Interviewer: The target is a DUF3870 domain-containing protein from Bacillota.

Target sequence: MTQAPQSSKLGHRTATGVISVKYESAYFCGYAKLPSALPTTVTNSGLTLGLLLELETGTILDASVTLLSELAIKMVKSYVIGKNIVDDYESISQEVLYRHQGVAAKPIIKALTDIRRAYIEYMEKNSFFLRS

Starting minibinder: SATRERYGRWPFPSGRQVDFRLTIAEDGRATLGYDPRELTPFLYRLAARSMVEALRENGLDEDADALERMIAAQ

A model of the two together, with the target as the first chain:
């Protein structure tokens, strides 16, 4: 599922009075289901991983995750912050698999995969300008 | 044939741009330079593929083929 990028950047007024907005970063999120201890729960536990990405590079600037444990949140942030969502994807996924022992490991990787795909698709919309 | 040079740019949502220079030697070998000089591997490949498309859209198929061969060798 492709998500629209979001930015914290404010718009700027140009010389003609039309606001021109420049974006350096955007929020990308991915969703995955968490396994339930009860096989028939009517409320599905969900995991939302959020990443603030530097748009020019794919560098992960910050992260959020909908886990209840503050320690678990701290660990997830440590796996991803400073890494590159595309070029470090395999390294991050391996770190999660080996260091995040529990039911959330594969959901985190699923959400990460969706964010990576969304970022790639967002960047693929840019066009190369050929000069004569 | 002589050495050929093609120029282009890749815009970012921030408003910043990366300038590219494609150099094709007489033997048909392509090299692709860029400024700023630090670009992630993904963004380099994305921009290079987009340049191939731009060259073809402008009828520069020989240049596009040379660039495509360079990309495939990586």
């Amino acid at each position: 599922m492709t998500q629209a990028p979001q930015s914290s950047k404010l718009g700027h007024r140009t010389a003609t009075g039309v606001i021109s907005v420049k974006y350096e970063s955007a929020y990308f999120c991915g969703y995955a289901k968490l396994p339930s201890a009860l096989p028939t729960t009517v409320t599905n536990s969900g995991l939302t991983l959020g990443l603030l990405l530097e748009l020019e590079t794919g560098t992960i600037l910050d992260a959020s995750v909908t886990l209840l444990s503050e320690l678990a949140i701290k660990m997830v942030k440590s796996y991803v912050i400073g890494k590159n969502i595309v070029d470090d994807y395999e390294s991050i996924s391996q770190e999660v698999l080996y260091r995040h022992q529990g039911v959330a490991a594969k959901p985190i990787i699923k959400a990460l995969t969706d964010i990576r795909r969304a970022y790639i698709e967002y960047m693929e919309k840019n066009s190369f300008f050929l000069r004569s | 044939s002589a050495t050929r040079e093609r120029y282009g740019r890749w815009p970012f949502p921030s408003g910043r741009q990366v300038d590219f220079r494609l150099t094709i030697a007489e033997d048909g070998r392509a090299t692709l330079g860029y400024d700023p000089r630090e670009l992630t591997p993904f963004l380099y490949r994305l921009a290079a593929r987009s340049m191939v498309e731009a060259l073809r859209e402008n009828g520069l198929d020989e240049d596009a083929d040379a660039l495509e061969r360079m990309i495939a060798a990586q």

Designer: Every structure and outcome here is computed, with nothing measured in a lab.

Interviewer: Would W10M, F20L and S50I together hurt how this binder sticks to the target?

Designer: Yes, they're predicted to hurt. In the starting binder, Trp10 on the first strand lies against the target's Asn126, Ser127 and Phe128. Binder Phe20, on the second strand, also meets Phe128, while Ser50 in the helix grazes it. The mutant has no reliable pose, and the blame can't be divided.

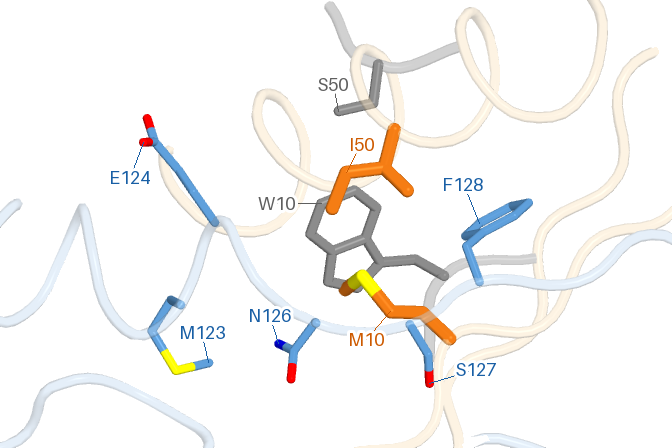
W10M and S50I near target Asn126, Ser127 and Phe128, with old side chains gray, new ones orange and target residues blue. Here and below, any dashes link polar atoms that lie close in one sampled model; the text follows the consensus of the predictions, so the two can differ.

Interviewer: Does combining W10V, R16H and L43Y weaken binding?

Designer: Yes, predicted binding falls sharply. The binder's Arg16 originally forms a salt bridge with target Glu56, and its Leu43 rests against target Thr57 and Met123. Histidine is mostly uncharged and tyrosine may crowd that patch, but without a dependable pose these are guesses.

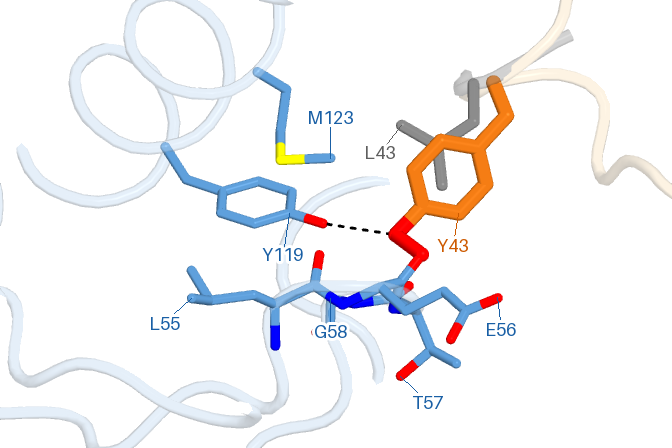
L43Y with target Glu56, Thr57, Tyr119 and Met123.

Interviewer: Is F12S alone predicted to improve on the starting design?

Designer: No, it's a step backward. The binder's Phe12, on the first strand, covers target Glu56 and Met123. Serine probably leaves that surface unfilled here, though the mutant can't be placed with confidence.

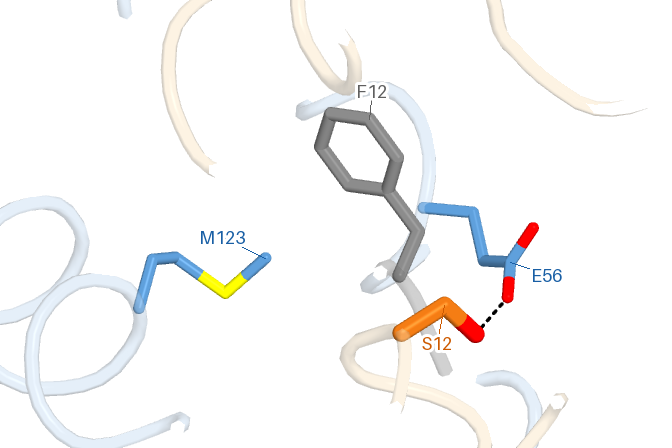
F12S beside target Glu56 and Met123.

Interviewer: Would P11Q, P41R and L55K hurt the binder's grip?

Designer: Yes, they're expected to. The binder's Pro11 only skims the target, but its Pro41 touches target Asp87 and its Leu55 meets target Leu130. A charged lysine may suit that greasy contact poorly, although no trustworthy pose emerges and no mutation is isolated.

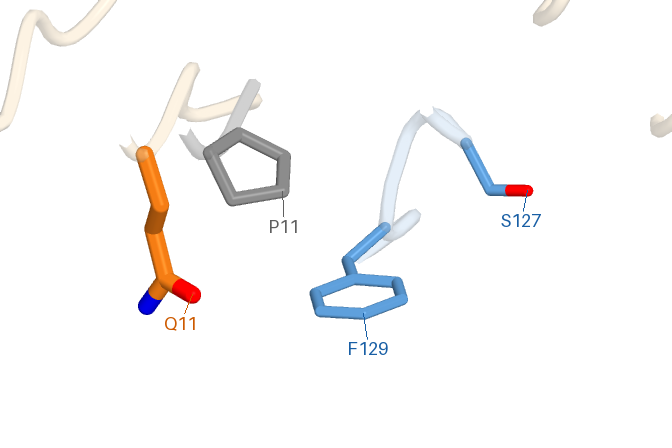
P11Q laid onto the earlier design's pose, near target Ser127 and Phe129.

Interviewer: Do G8F, R9M and R16E weaken binding?

Designer: Yes, in the prediction they do. Binder Gly8 lies lightly along the target's Phe128 to Arg131 stretch, and binder Arg9 pairs its backbone with target Phe129. R16E turns the partner of target Glu56 negative, so repulsion is plausible, but the mutant's placement is uncertain.

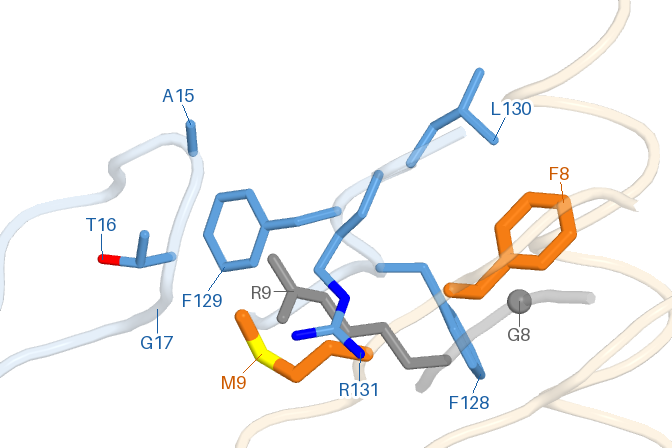
G8F and R9M with target Phe128, Phe129, Leu130 and Arg131.

Interviewer: Is L43I predicted to be an improvement?

Designer: Yes, and it becomes the best design so far. Leucine at this helix position presses on target Thr57 and Met123, whereas isoleucine just brushes Glu56, Tyr119 and Met123. Elsewhere, binder Pro11 gains a backbone hydrogen bond to target Asn126 and binder Arg16 a salt bridge with target Glu24, while binder Pro13 leaves target Tyr122. The benefit may therefore be indirect.

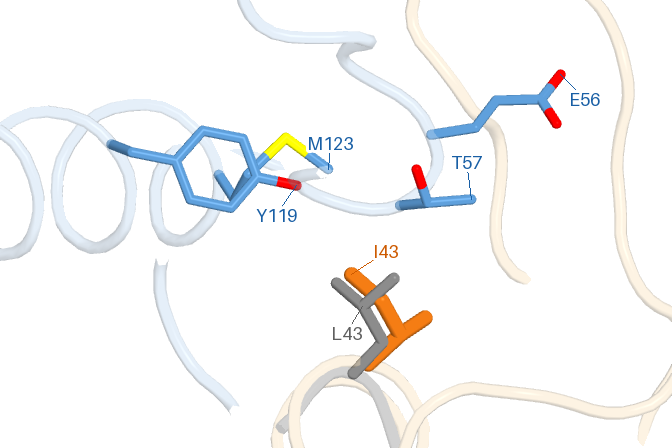
L43I among target Glu56, Thr57, Tyr119 and Met123.

Interviewer: Would adding W10M to that design hurt how it sticks?

Designer: No, it should help, actually, so it is kept alongside L43I. Tryptophan spans target Asn126, Ser127 and Phe128, while methionine touches only Phe128. The binder's Phe12 and Pro13 gain contact with target Met123 and Tyr122 respectively, though its Ser50 loses a hydrogen bond to the target backbone. A slimmer, flexible side chain may let its neighbours settle closer.

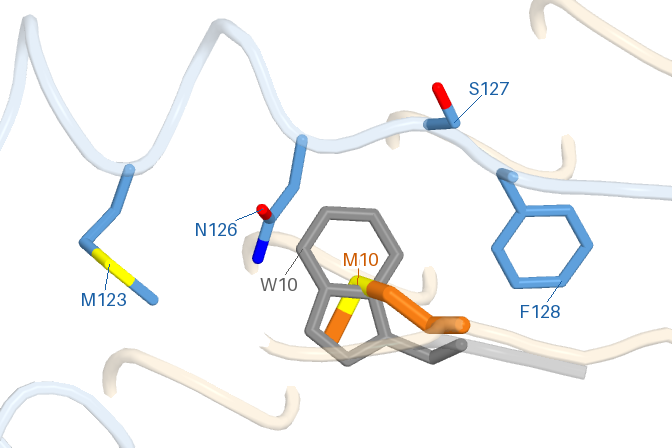
W10M with target Met123, Asn126, Ser127 and Phe128.

Interviewer: Does P11M weaken binding?

Designer: Yes, it's predicted to. The proline leans on target Phe129, while methionine contacts target Phe128 and Leu130 and pairs its backbone with Phe128. The pose moves: binder Arg9 switches its backbone pairing from target Phe129 to Leu130, and binder Tyr7 loses its pairing with target Arg131. Replacing proline frees a backbone NH, which here seems to encourage a less favorable strand alignment.

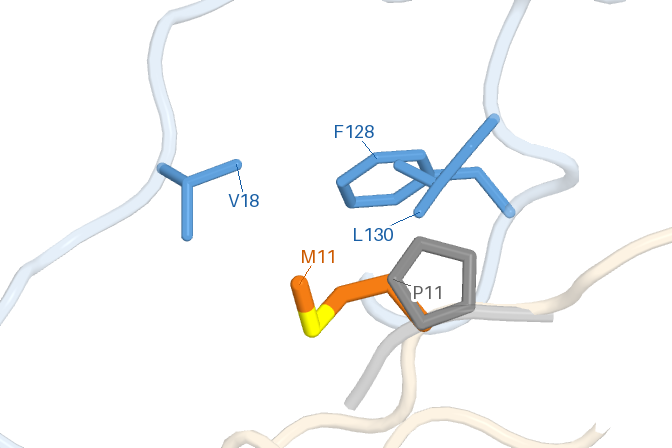
P11M near target Val18, Phe128 and Leu130, with the old binder laid onto the new pose.

Interviewer: Is the mutant with P11M, F12S and S50R predicted to beat the best design so far?

Designer: Yes, by a wide margin, and all three mutations carry forward. Binder Met11 now pairs its backbone with target Ser127 and touches target Ile19. Binder Ser12 trades phenylalanine's packing for a hydrogen bond to target Glu56. Binder Arg50 keeps serine's contact with target Phe128 and hydrogen-bonds to both the backbone and side chain of Asn126. Backbone bonds to target Tyr23 are lost. Since P11M and F12S each fare worse alone, the mutations probably depend on one another, perhaps with arginine steadying the alignment.

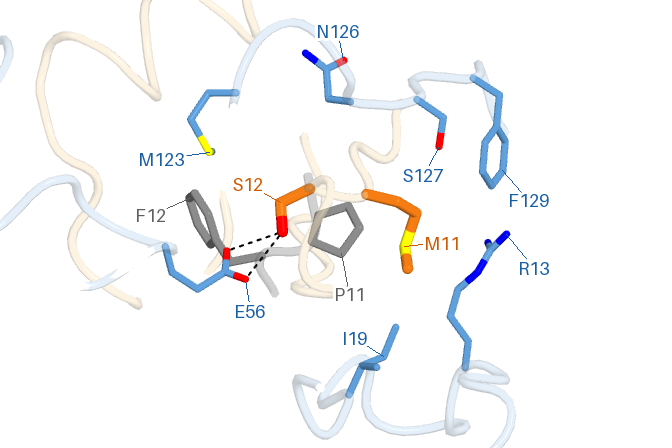
P11M and F12S with target Ile19, Glu56, Met123, Ser127 and Phe129.

Interviewer: Would R50T hurt how this binder holds on?

Designer: Yes, it's predicted to hurt badly. Threonine still meets target Phe128, but the hydrogen bonds to Asn126 vanish, and the binder's Arg9 and Met11 lose packing too. That suggests arginine's long reach and hydrogen-bond donors support the wider interface.

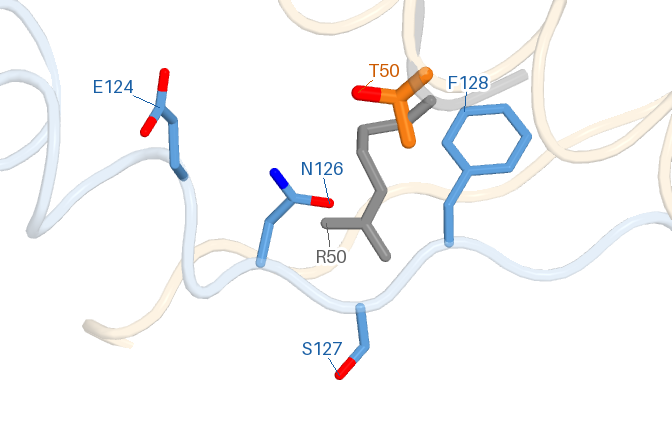
R50T near target Glu124, Asn126, Ser127 and Phe128.

Interviewer: Does A47T weaken binding?

Designer: Yes, modelled binding is far weaker. The binder's Ala47, in the helix, hardly reaches target Phe128, while threonine sits against it. Despite some new polar contacts elsewhere, binder Tyr7, Met11 and Ser12 lose contacts with target Arg131, Ile19 and Glu56 respectively. Extra bulk may unsettle the strand.

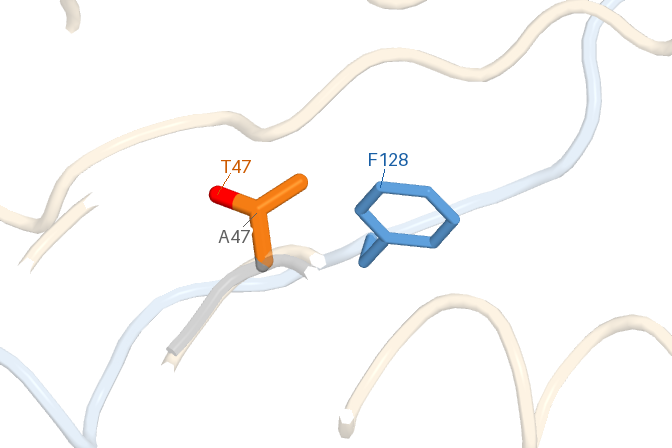
A47T beside target Phe128.

Interviewer: Is A47E expected to improve on the best design so far?

Designer: No, it's a large step backward. No reliable pose emerges, so contacts can't explain it. Alanine lies at the edge of target Phe128, where a larger, charged group may be costly to bury.

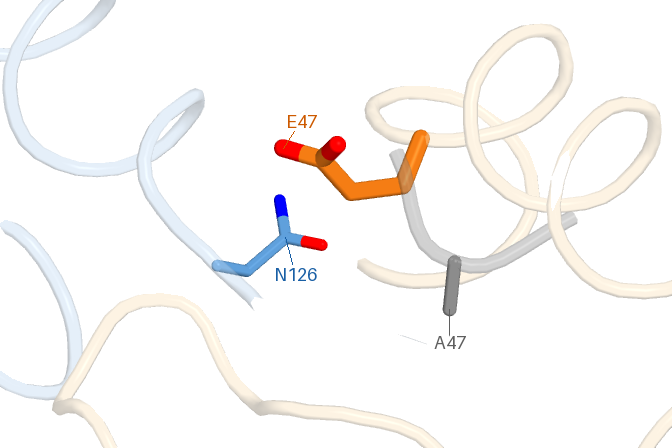
A47E laid onto the earlier design's pose, near target Asn126.

Interviewer: Would A47R hurt how the binder sticks?

Designer: Yes, the predicted loss is severe. Arginine exchanges alanine's faint contact with target Phe128 for a salt bridge with target Glu56, but the binder shifts, and its Tyr7, Arg9 and Met11 lose packing. With neutral, negative and positive replacements all faring poorly, size looks like the shared problem.

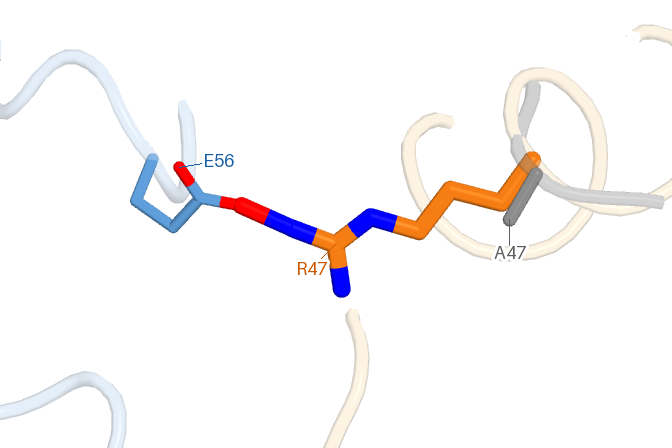
A47R beside target Glu56.

Interviewer: Does Y7M weaken binding?

Designer: No, predicted binding looks about the same, and tyrosine stays. Both residues pair their backbone with target Arg131 and rest against it, although binder Met11 loses touch with target Ile19 in the mutant. The aromatic ring seems dispensable at this strand position.

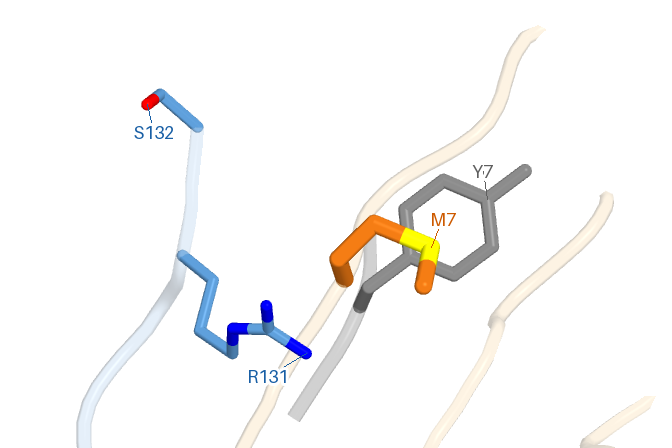
Y7M with target Arg131 and Ser132.

Interviewer: Are S12D, P13Y and N58Q together predicted to be an improvement?

Designer: No, they're a major setback. Binder Asp12 lacks serine's hydrogen bond to target Glu56, possibly because the acids repel. In the binder's loop, Pro13 nestles against target Tyr122, Met123, Lys125 and Asn126, whereas tyrosine keeps only Tyr122. Binder Gln58 preserves the contact with target Leu130. The first two mutations look likelier culprits, but neither is isolated.

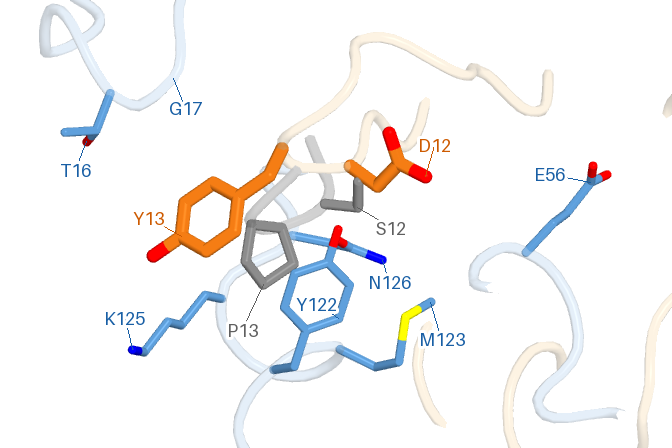
S12D and P13Y with target Glu56, Tyr122, Met123, Lys125 and Asn126.

Interviewer: Would M10F, P13A and Q17R hurt the binder's hold?

Designer: Yes, they're predicted to. Binder Phe10 keeps methionine's contacts with target Asn126 and Phe128, and binder Ala13 loses Asn126 but gains a backbone bond to target Lys125. On the binder's second strand, Arg17 gives up glutamine's contacts with target Gly17 and Ile19. The pose also changes, and binder Ser12 loses its bond to target Glu56. No single cause can be picked out.

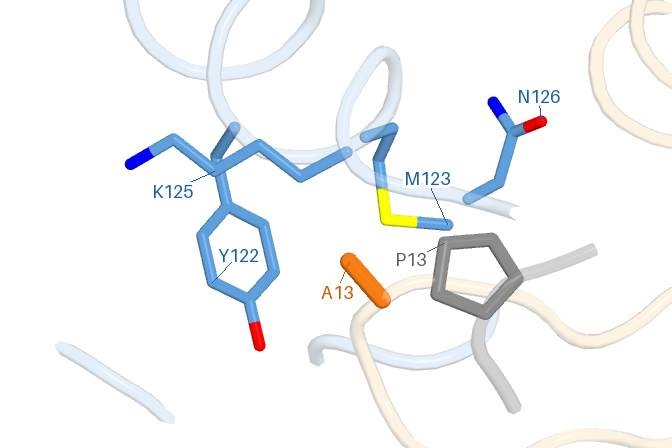
P13A with target Tyr122, Met123, Lys125 and Asn126.

Interviewer: Does M10A weaken binding?

Designer: Yes, greatly, according to the prediction. Binder Met10 lies against target Asn126 and Phe128, and with alanine there is no convincing pose. A methyl group is probably too small to fill that space.

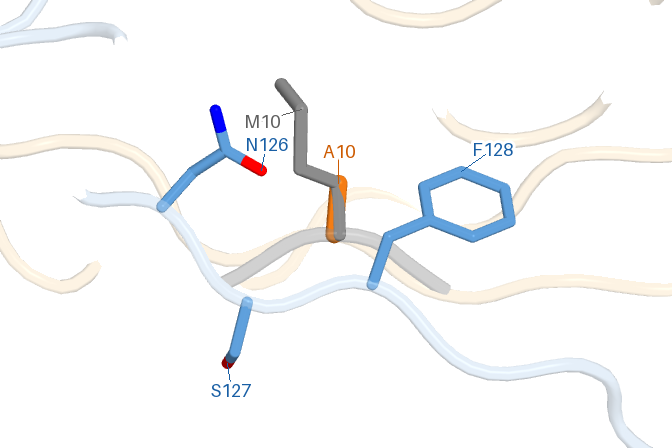
M10A laid onto the earlier design's pose, near target Asn126, Ser127 and Phe128.

Interviewer: Which design is best overall?

Designer: The one carrying W10M, P11M, F12S, L43I and S50R. It is predicted to bind far better than the start, with a confidently modelled interface.

Its sequence: SATRERYGRMMSPSGRQVDFRLTIAEDGRATLGYDPRELTPFIYRLAARRMVEALRENGLDEDADALERMIAAQ

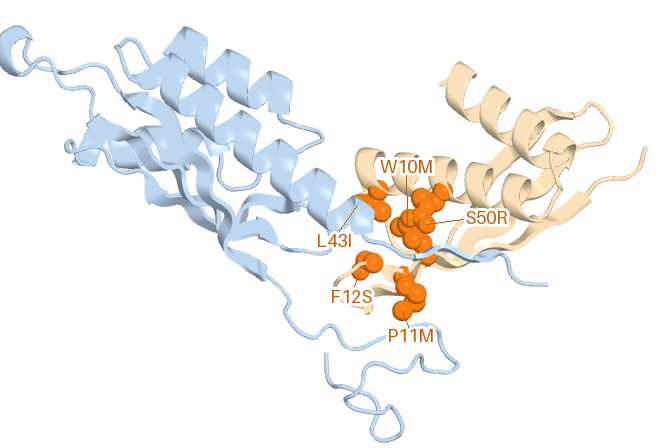
The whole final complex, with the target pale blue, the binder pale orange and side chains that differ from the start as orange spheres.

Interviewer: What does this target want from a binder?

Designer: The predictions favor a binder strand whose positions 7, 9 and 11 pair backbones with target Arg131, Phe129 and Ser127. Nonpolar binder residues, including Met10, Phe20, Met51, Ala54 and Leu55, cover the patch formed by target Phe128 and Leu130, while binder Phe42, Ile43 and Leu46 gather around target Met123. Methionine is preferred to tryptophan or alanine at binder position 10, and isoleucine to leucine at 43.

They also favor binder Arg50 bonding to target Asn126, together with Met11 and a Ser12 that reaches target Glu56. Binder position 7 accepts tyrosine or methionine. The predictions argue against enlarging the binder's Ala47, shortening its Arg50 to threonine, or making P11M or F12S alone. More tentatively, since the evidence comes from combined mutations, they disfavor acidic side chains facing target Glu56 and replacing the binder's Pro13.